Q: The target is a transposase from Halobacteria, with this sequence: MAEFDRLSEGIAWIDLSFVERDRTPRWAIEVGIRCHLAGMSLREVSKHLERFGVDRSHVAIHNWVHKADLQPISTVSADQLAVDEKMIRLHGQQFWLYGAVDPYTNEILHVSLYPTTTKQTTRWFLTDLHQRYRLNDVEFLVDDADYLGPVLAEDGYRFRVIRHGNRNAIERVFWEIERRTSSFANSFSNVALETAQNWLEAFAVYHNSRQT

The starting minibinder is: DELELLKSLLKSLMSSDVDDDESKKKRKNLIIYLMFLIYFYLEDSGDEEIFNEFQKYLFSYLQ

Folding the sequences together gives this model.
């Protein structure tokens, strides 16, 4: 198994709970880890961070990468998660956007695009979510959608169907994504699914960095 | 600030050499990721001229 193999698989969530007592901003730690995994030397990462006020040695950055790789999947402390799906269009192509949002922190836990929506794509999304996070005793908040309620019931998850309240955060996230698709569509003809997925994952990071 | 750090990292990644195909793919994915982060910061900055210039740059890179 290659060193840091788990962290090297694309844009994956990185559990930073190990840094709660570190004075370094969490976003800087995440970006530093990602840069090193993409081939930037530890010393080069250290120099960049130092110039922007994060005074950490290359040894400290190595320890961040090592600790992040040793973490189990992230444990979510939220009692509830809002989950929804919505059709969006990019350059005339239809995709189905699934999202999971913590309704109290407004943070995006997971976003994914699929070419269609079925019980199977819904189950894939929930499986990916559980692979990234330990969701003990979470109650899913969903609307009266064709597949989410039935799949959650079949697979034994706690859920509740609601229209308002703790679902406002996911509706706002979907609105933010949808309003930004015009700029994205104007810039790119024939969007590949992988490119659109990268765009969504970067949006999630950007969105979360702006949540207090 | 966050935007200036992202730009500095992007410049460093764009100028470096990597030898094998796996590393080239990982680096390209990170470059695209950083470009999209910069894109969102610029989109919300209100400076349409800088945002439009960066959009053209990003679009060219994705070709």
């Amino acid at each position: 198994m290659a060193e840091f193999d788990r962290l090297s698989e694309g844009i994956a969530w990185i559990d930073l709970s190990f840094v709660e007592r570190d004075r370094t901003p969490r976003w800087a730690i995440e970006v530093g880890i990602r840069c090193h995994l993409a081939g930037m030397s530890l010393r080069e990462v250290s120099k960049h961070l130092e110039r922007f006020g994060v005074d950490r040695s290359h040894v400290a950055i190595h320890n961040w990468v090592h600790k992040a790789d040793l973490q189990p999947i992230s444990t979510v402390s939220a009692d509830q998660l809002a989950v929804d799906e919505k059709m969006i269009r990019l350059h005339g192509q239809q995709f189905w956007l699934y999202g999971a949002v913590d309704p109290y922190t407004n943070e995006i836990l997971h976003v994914s695009l699929y070419p269609t929506t079925t019980k199977q794509t819904t189950r894939w999304f929930l499986t990916d979510l559980h692979q990234r996070y330990r969701l003990n005793d979470v109650e899913f908040l969903v609307d009266d959608a064709d597949y989410l309620g039935p799949v959650l019931a079949e697979d034994g998850y706690r859920f509740r169907v609601i229209r308002h309240g703790n679902r406002n955060a996911i509706e706002r996230v979907f609105w933010e994504i949808e309003r930004r698709t015009s700029s994205f569509a104007n810039s790119f003809s024939n969007v590949a699914l992988e490119t659109a997925q990268n765009w969504l994952e970067a949006f999630a990071v950007y969105h979360n960095s702006r949540q207090t | 600030d966050e935007l200036e750090l992202l730009k500095s990292l992007l410049k460093s990644l764009m100028s470096s050499d990597v030898d094998d195909d796996e590393s080239k793919k990982k680096r390209k994915n990170l470059i695209i990721y950083l470009m999209f982060l910069i894109y969102f910061y610029l989109e919300d900055s209100g400076d349409e001229e800088i945002f439009n210039e960066f959009q053209k740059y990003l679009f060219s890179y994705l070709q």

A: The structures and binding outcomes here are all predictions, with no measurements behind them.

Q: The first candidate has L to E at position 5, Y to R at position 33 and F to H at position 36. Originally, L5 touches target W27, H48, L49 and F52, while Y33 and F36 cover a patch including target W199, A202 and V205. Is it affinity-enhancing, affinity-reducing or neutral?

A: Strongly affinity-reducing, by prediction. The binder shifts, E5 and R33 form salt bridges with target R51 and E201, and H36 keeps only target F184 and W199. Lost hydrophobic packing probably outweighs the new charge pairs.

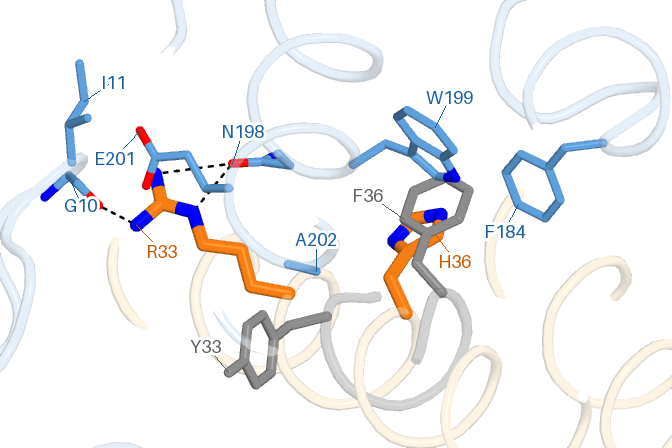
Y to R at position 33 and F to H at position 36, with old side chains gray, new ones orange, and target residues including W199 and E201 blue. Dashes in these pictures mark polar contacts in a single prediction; a bond that most other predictions lack is treated as absent in the text.

Q: Back on the starting design, S16 has no steady partner, and L30 meets target R34, C35 and A38. Before I order S to L at position 16 with L to T at position 30, does it hurt binding?

A: No, it is predicted to help, and this becomes the best design so far. L16 reaches from its loop to target G39 and M40, T30 keeps the old partners, and binder N29 gains a hydrogen bond to target E194. The added loop contact may contribute, though neither substitution is isolated.

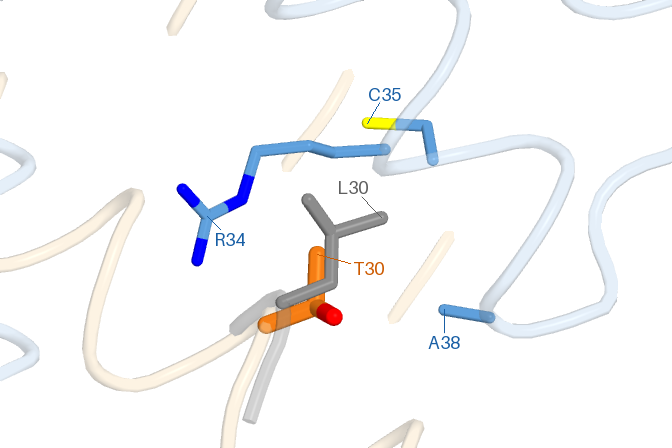
L to T at position 30, beside target R34, C35 and A38.

Q: Determine whether binding rises after N to S at position 29 and Y to N at position 33. In the second helix, N29 bonds to target E194, and Y33 rests against target R34, E201, A202 and V205.

A: No, predicted binding stays about flat, so neither is kept. S29 loses steady contact, and N33 hydrogen-bonds to target R34, suggesting the ring is dispensable here.

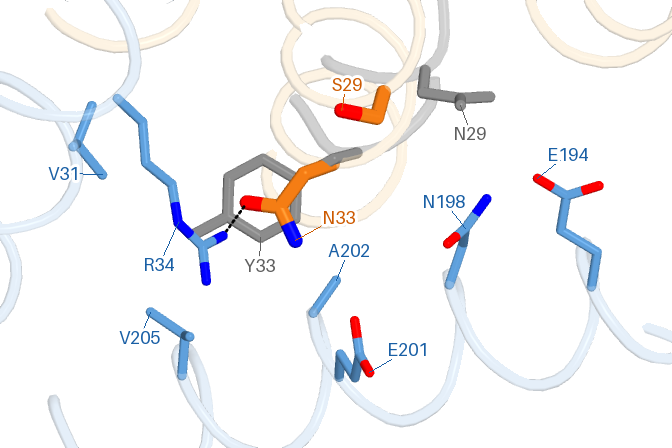
Y to N at position 33 and N to S at position 29, near target R34 and E194.

Q: Classify F to W at position 40 with D to M at position 44. F40 sits among target R180, W199, A202, F203 and Y206; D44 pairs with that arginine and hydrogen-bonds to that tyrosine.

A: Sharply affinity-reducing in the prediction, and discarded. W40 keeps its neighbours and bonds to the backbone of target W199, but M44 merely leans on target Y206. Crowding or the lost polar bonds could be responsible.

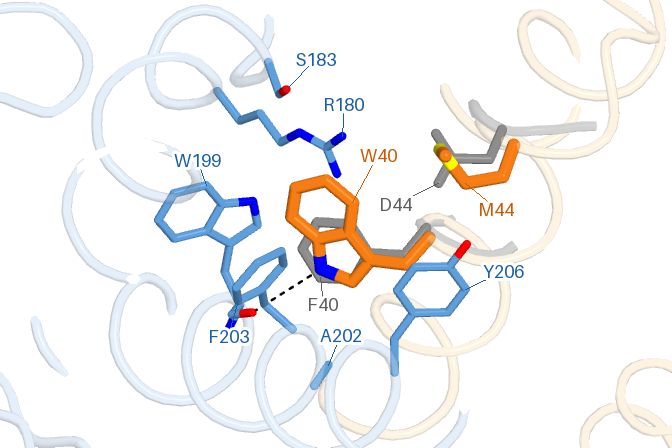
F to W at position 40 and D to M at position 44, with target R180, W199 and Y206.

Q: Would ordering L to F at position 5, L to V at position 13 and I to K at position 50 cost me binding? L5 contacts target W27, H48, L49 and F52, L13 meets target M40, and I50 has no steady partner.

A: No, predicted binding improves, and all three join the best design so far. F5 adds target A28 to its neighbours, V13 moves to target C35, and K50 stays off the interface. The ring plausibly fills this aromatic pocket better, but its share of the gain is unknown.

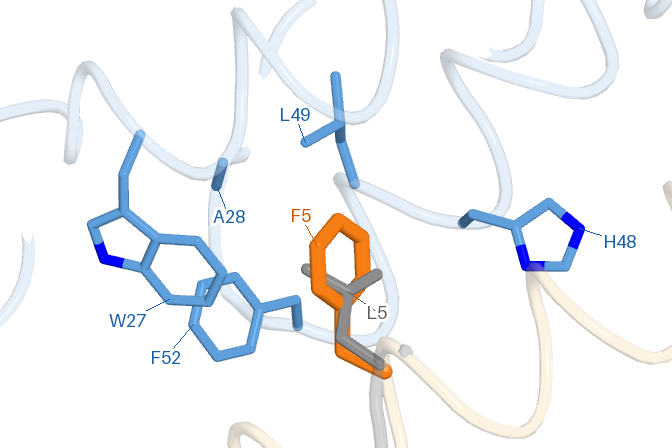
L to F at position 5, among target W27, A28, H48, L49 and F52.

Q: Does binding rise after E to A at position 2, F to E at position 5 and E to I at position 43? E2 touches target W27 and F52, F5 fills the aromatic pocket, and E43 pairs with target R180.

A: No, it is predicted to fall steeply, so none is kept. E5 lies against target R51 and F52, while A2 and I43 only graze the target. Vacating the pocket and losing the salt bridge are likely costs.

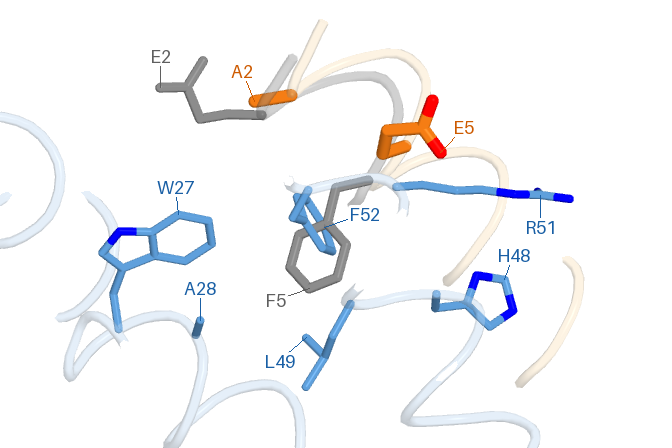
F to E at position 5 and E to A at position 2, near target W27, R51 and F52.

Q: Classify E to L at position 2, L to W at position 9 and V to F at position 13. E2 meets target W27 and F52, L9 meets target C35, M40 and H48, and V13 shares that cysteine.

A: Predicted to be strongly affinity-reducing, and dropped. L2 keeps the same partners, W9 adds target V31, G32 and L49, and F13 adds target A38 and M40. However, binder F5 loses part of its pocket, so the larger rings may be crowding the first helix.

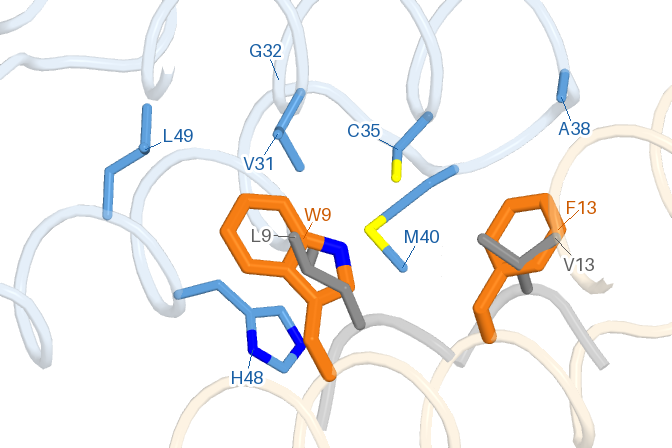
L to W at position 9 and V to F at position 13, around target V31, C35 and M40.

Q: Before I order Y to M at position 33, L to N at position 37 and Q to R at position 63, do they hurt? Y33 spans target V31, R34, E201, A202 and V205, L37 rests on target A202, V205 and Y206, and Q63 brushes target S187.

A: Yes, modelled binding suffers, so they are left out. The binder shifts, M33 retains only target V31 and R34, and R63 makes glancing contact. N37 trades target A202 and V205 for a hydrogen bond to target R210, probably a poor exchange on this nonpolar patch.

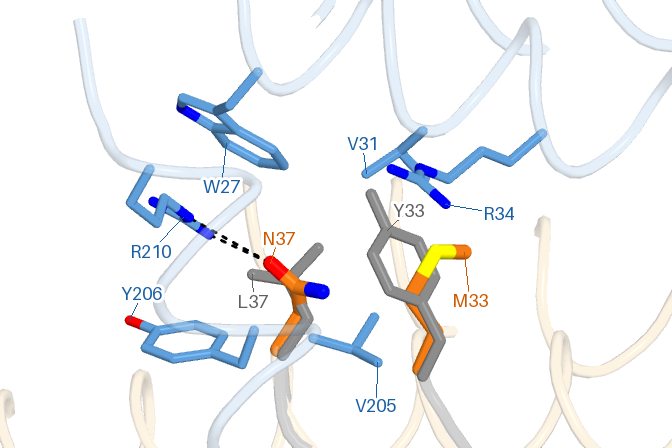
Y to M at position 33 and L to N at position 37, with the old binder overlaid on the new pose, near target R34, Y206 and R210.

Q: Determine whether binding rises after Y to H at position 33, F to Y at position 40 and F to A at position 59. Y33 and F40 flank target A202, and F59 touches target A185 and F188.

A: No, computed binding is about level, and none is kept. H33 hydrogen-bonds to target N198, Y40 bonds to target W199, and A59 still meets target F188. Binder D44 loses its salt bridge, which suggests that pairing is not essential.

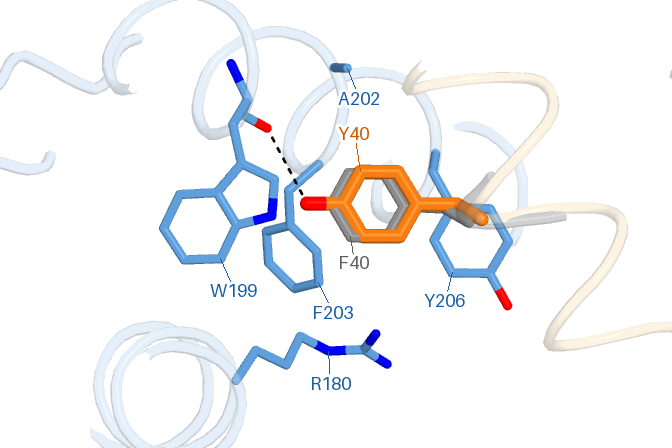
F to Y at position 40, among target W199, F203 and Y206.

Q: Classify L to E at position 37 with L to A at position 62. L37 covers target A202, V205 and Y206, and L62, in the third helix, touches target F188 and T195.

A: Affinity-reducing by prediction, and set aside. The binder repositions, with A62 reaching target F4 and N198. E37 bonds to target Y206 and R210 but abandons its nonpolar partners, again suggesting that this position prefers a hydrophobic side chain.

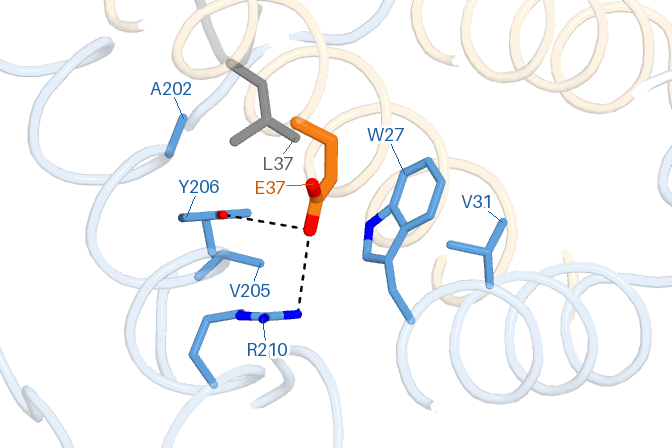
L to E at position 37, near target V205, Y206 and R210.

Q: If I order L to I at positions 6 and 62, does binding suffer? L6 skims target W27 and V31, and L62 contacts target F188 and T195.

A: No, the prediction is essentially neutral, and the leucines stay. I6 has no steady contact, while I62 keeps the same partners, as might be expected from such similar side chains.

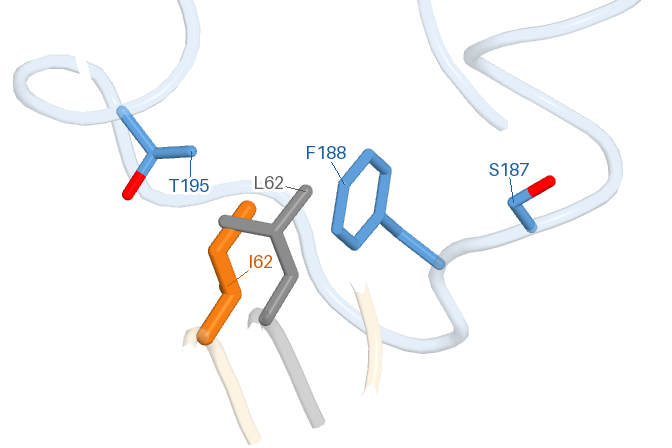
L to I at position 62, beside target F188 and T195.

Q: Does binding rise after F to A at position 5 and Y to A at position 41? F5 occupies the aromatic pocket, while Y41 leans on target Y206 and hydrogen-bonds to target S209.

A: No, predicted binding falls, and neither is kept. A5 reaches only target R51 and F52, and A41 hardly meets target Y206. A methyl group is probably too small to replace the lost packing.

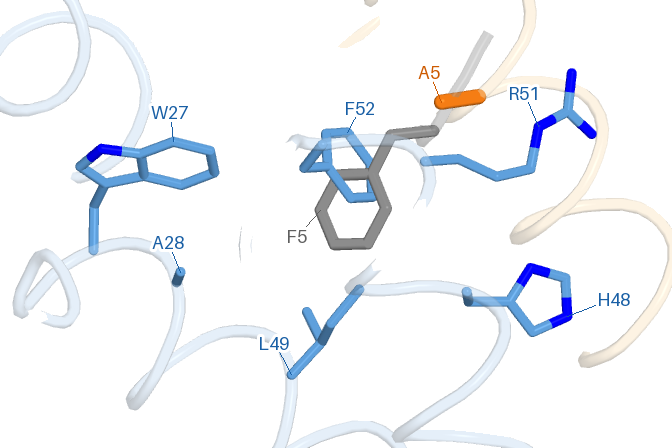
F to A at position 5, with target W27, H48, R51 and F52.

Q: Classify I to T at position 32 with Y to M at position 41. I32 touches target N198, and Y41 engages target Y206 and S209.

A: Neutral in the prediction, so the best design so far stands. T32 makes only light contact, while M41 lies against target W27 and Y206. Nonpolar bulk may compensate for the lost hydrogen bond.

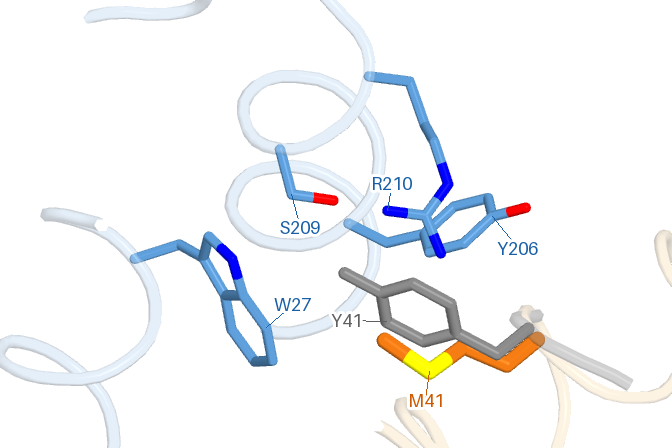
Y to M at position 41, near target W27, Y206 and S209.

Q: Before I order L to I at position 6, L to T at position 16 and Y to T at position 39, is there a penalty? L6 grazes target W27 and V31, L16 touches target G39, and Y39 hydrogen-bonds to target S183.

A: No, expected binding hardly changes, and none is adopted. I6 settles against target V31, T16 still meets target G39, and T39 loses contact. Leucine at position 16 and tyrosine at position 39 both seem replaceable.

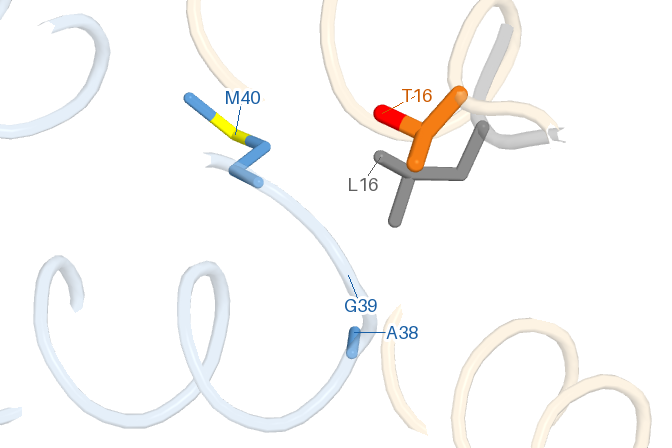
L to T at position 16, beside target A38, G39 and M40.

Q: Determine whether binding rises after D to E at position 1 and S to Y at position 8. D1 brushes target F52, and S8 hydrogen-bonds to target H48.

A: No, it stays roughly flat in the prediction, and neither is kept. E1 rests on target F52 and Y8 on target R51, perhaps offsetting the lost bond.

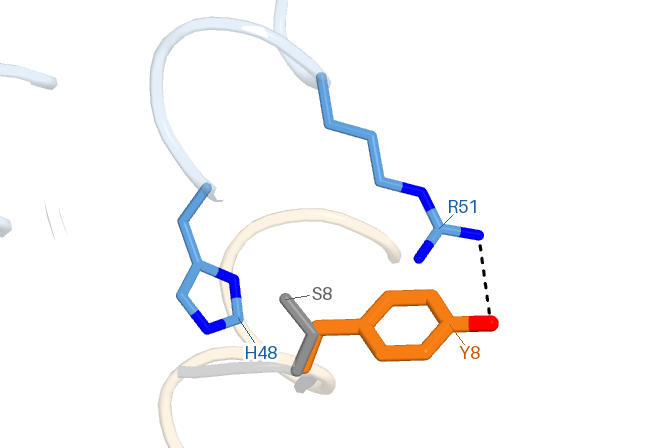
S to Y at position 8, with target H48 and R51.

Q: Classify E to D at position 2 with S to T at position 12. E2 touches target W27 and F52, and S12 hydrogen-bonds to target E44 and H48.

A: Predicted neutral, and not carried forward. D2 adds a salt bridge to target R210, while T12 keeps the bond to target H48 and rests against target M40 and E44. The contacts do not clearly explain why no gain follows.

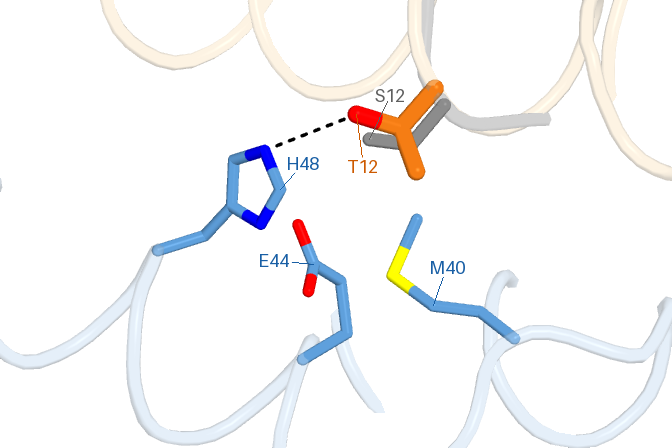
S to T at position 12, beside target M40, E44 and H48.

Q: Which design is best overall?

A: The fifth candidate, predicted to bind far better than the start, with a confidently modelled interface. It carries L to F at position 5, L to V at position 13, S to L at position 16, L to T at position 30 and I to K at position 50.

Its sequence is: DELEFLKSLLKSVMSLDVDDDESKKKRKNTIIYLMFLIYFYLEDSGDEEKFNEFQKYLFSYLQ

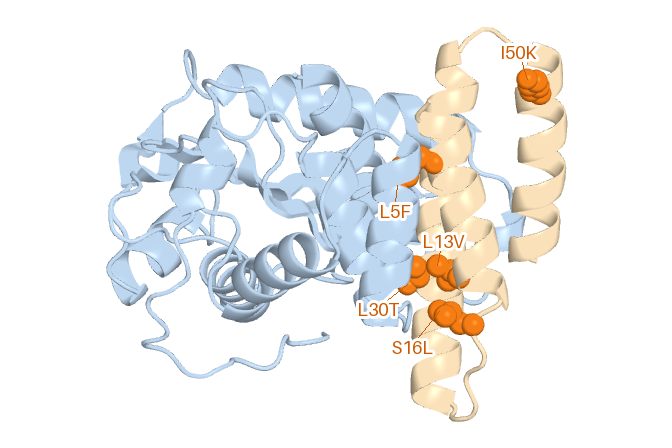
The whole final complex, with the target pale blue, the binder pale orange and side chains that differ from the start as orange spheres.

Q: What does this target want from a binder?

A: The predictions favor well-fitted hydrophobic packing, though substitutions came in groups, so individual roles are inferred. On the binder's first helix, they favor phenylalanine at position 5, in the pocket around target W27 and F52, and modest aliphatic residues at positions 9 and 13, near target C35. On the second, they favor leucine at position 37 and phenylalanine or tyrosine at position 40, against target A202 and Y206, with acidic residues at positions 43 and 44 facing target R180. On the third, leucine or isoleucine at position 62 suits target F188.

Binder positions 8, 12, 16, 33 and 39 appear more forgiving. The predictions argue against acidic or tiny residues at position 5, polar ones at position 37, large rings at positions 9 and 13 together, and tryptophan at position 40 combined with methionine at position 44. New salt bridges do not appear to repay the loss of hydrophobic packing.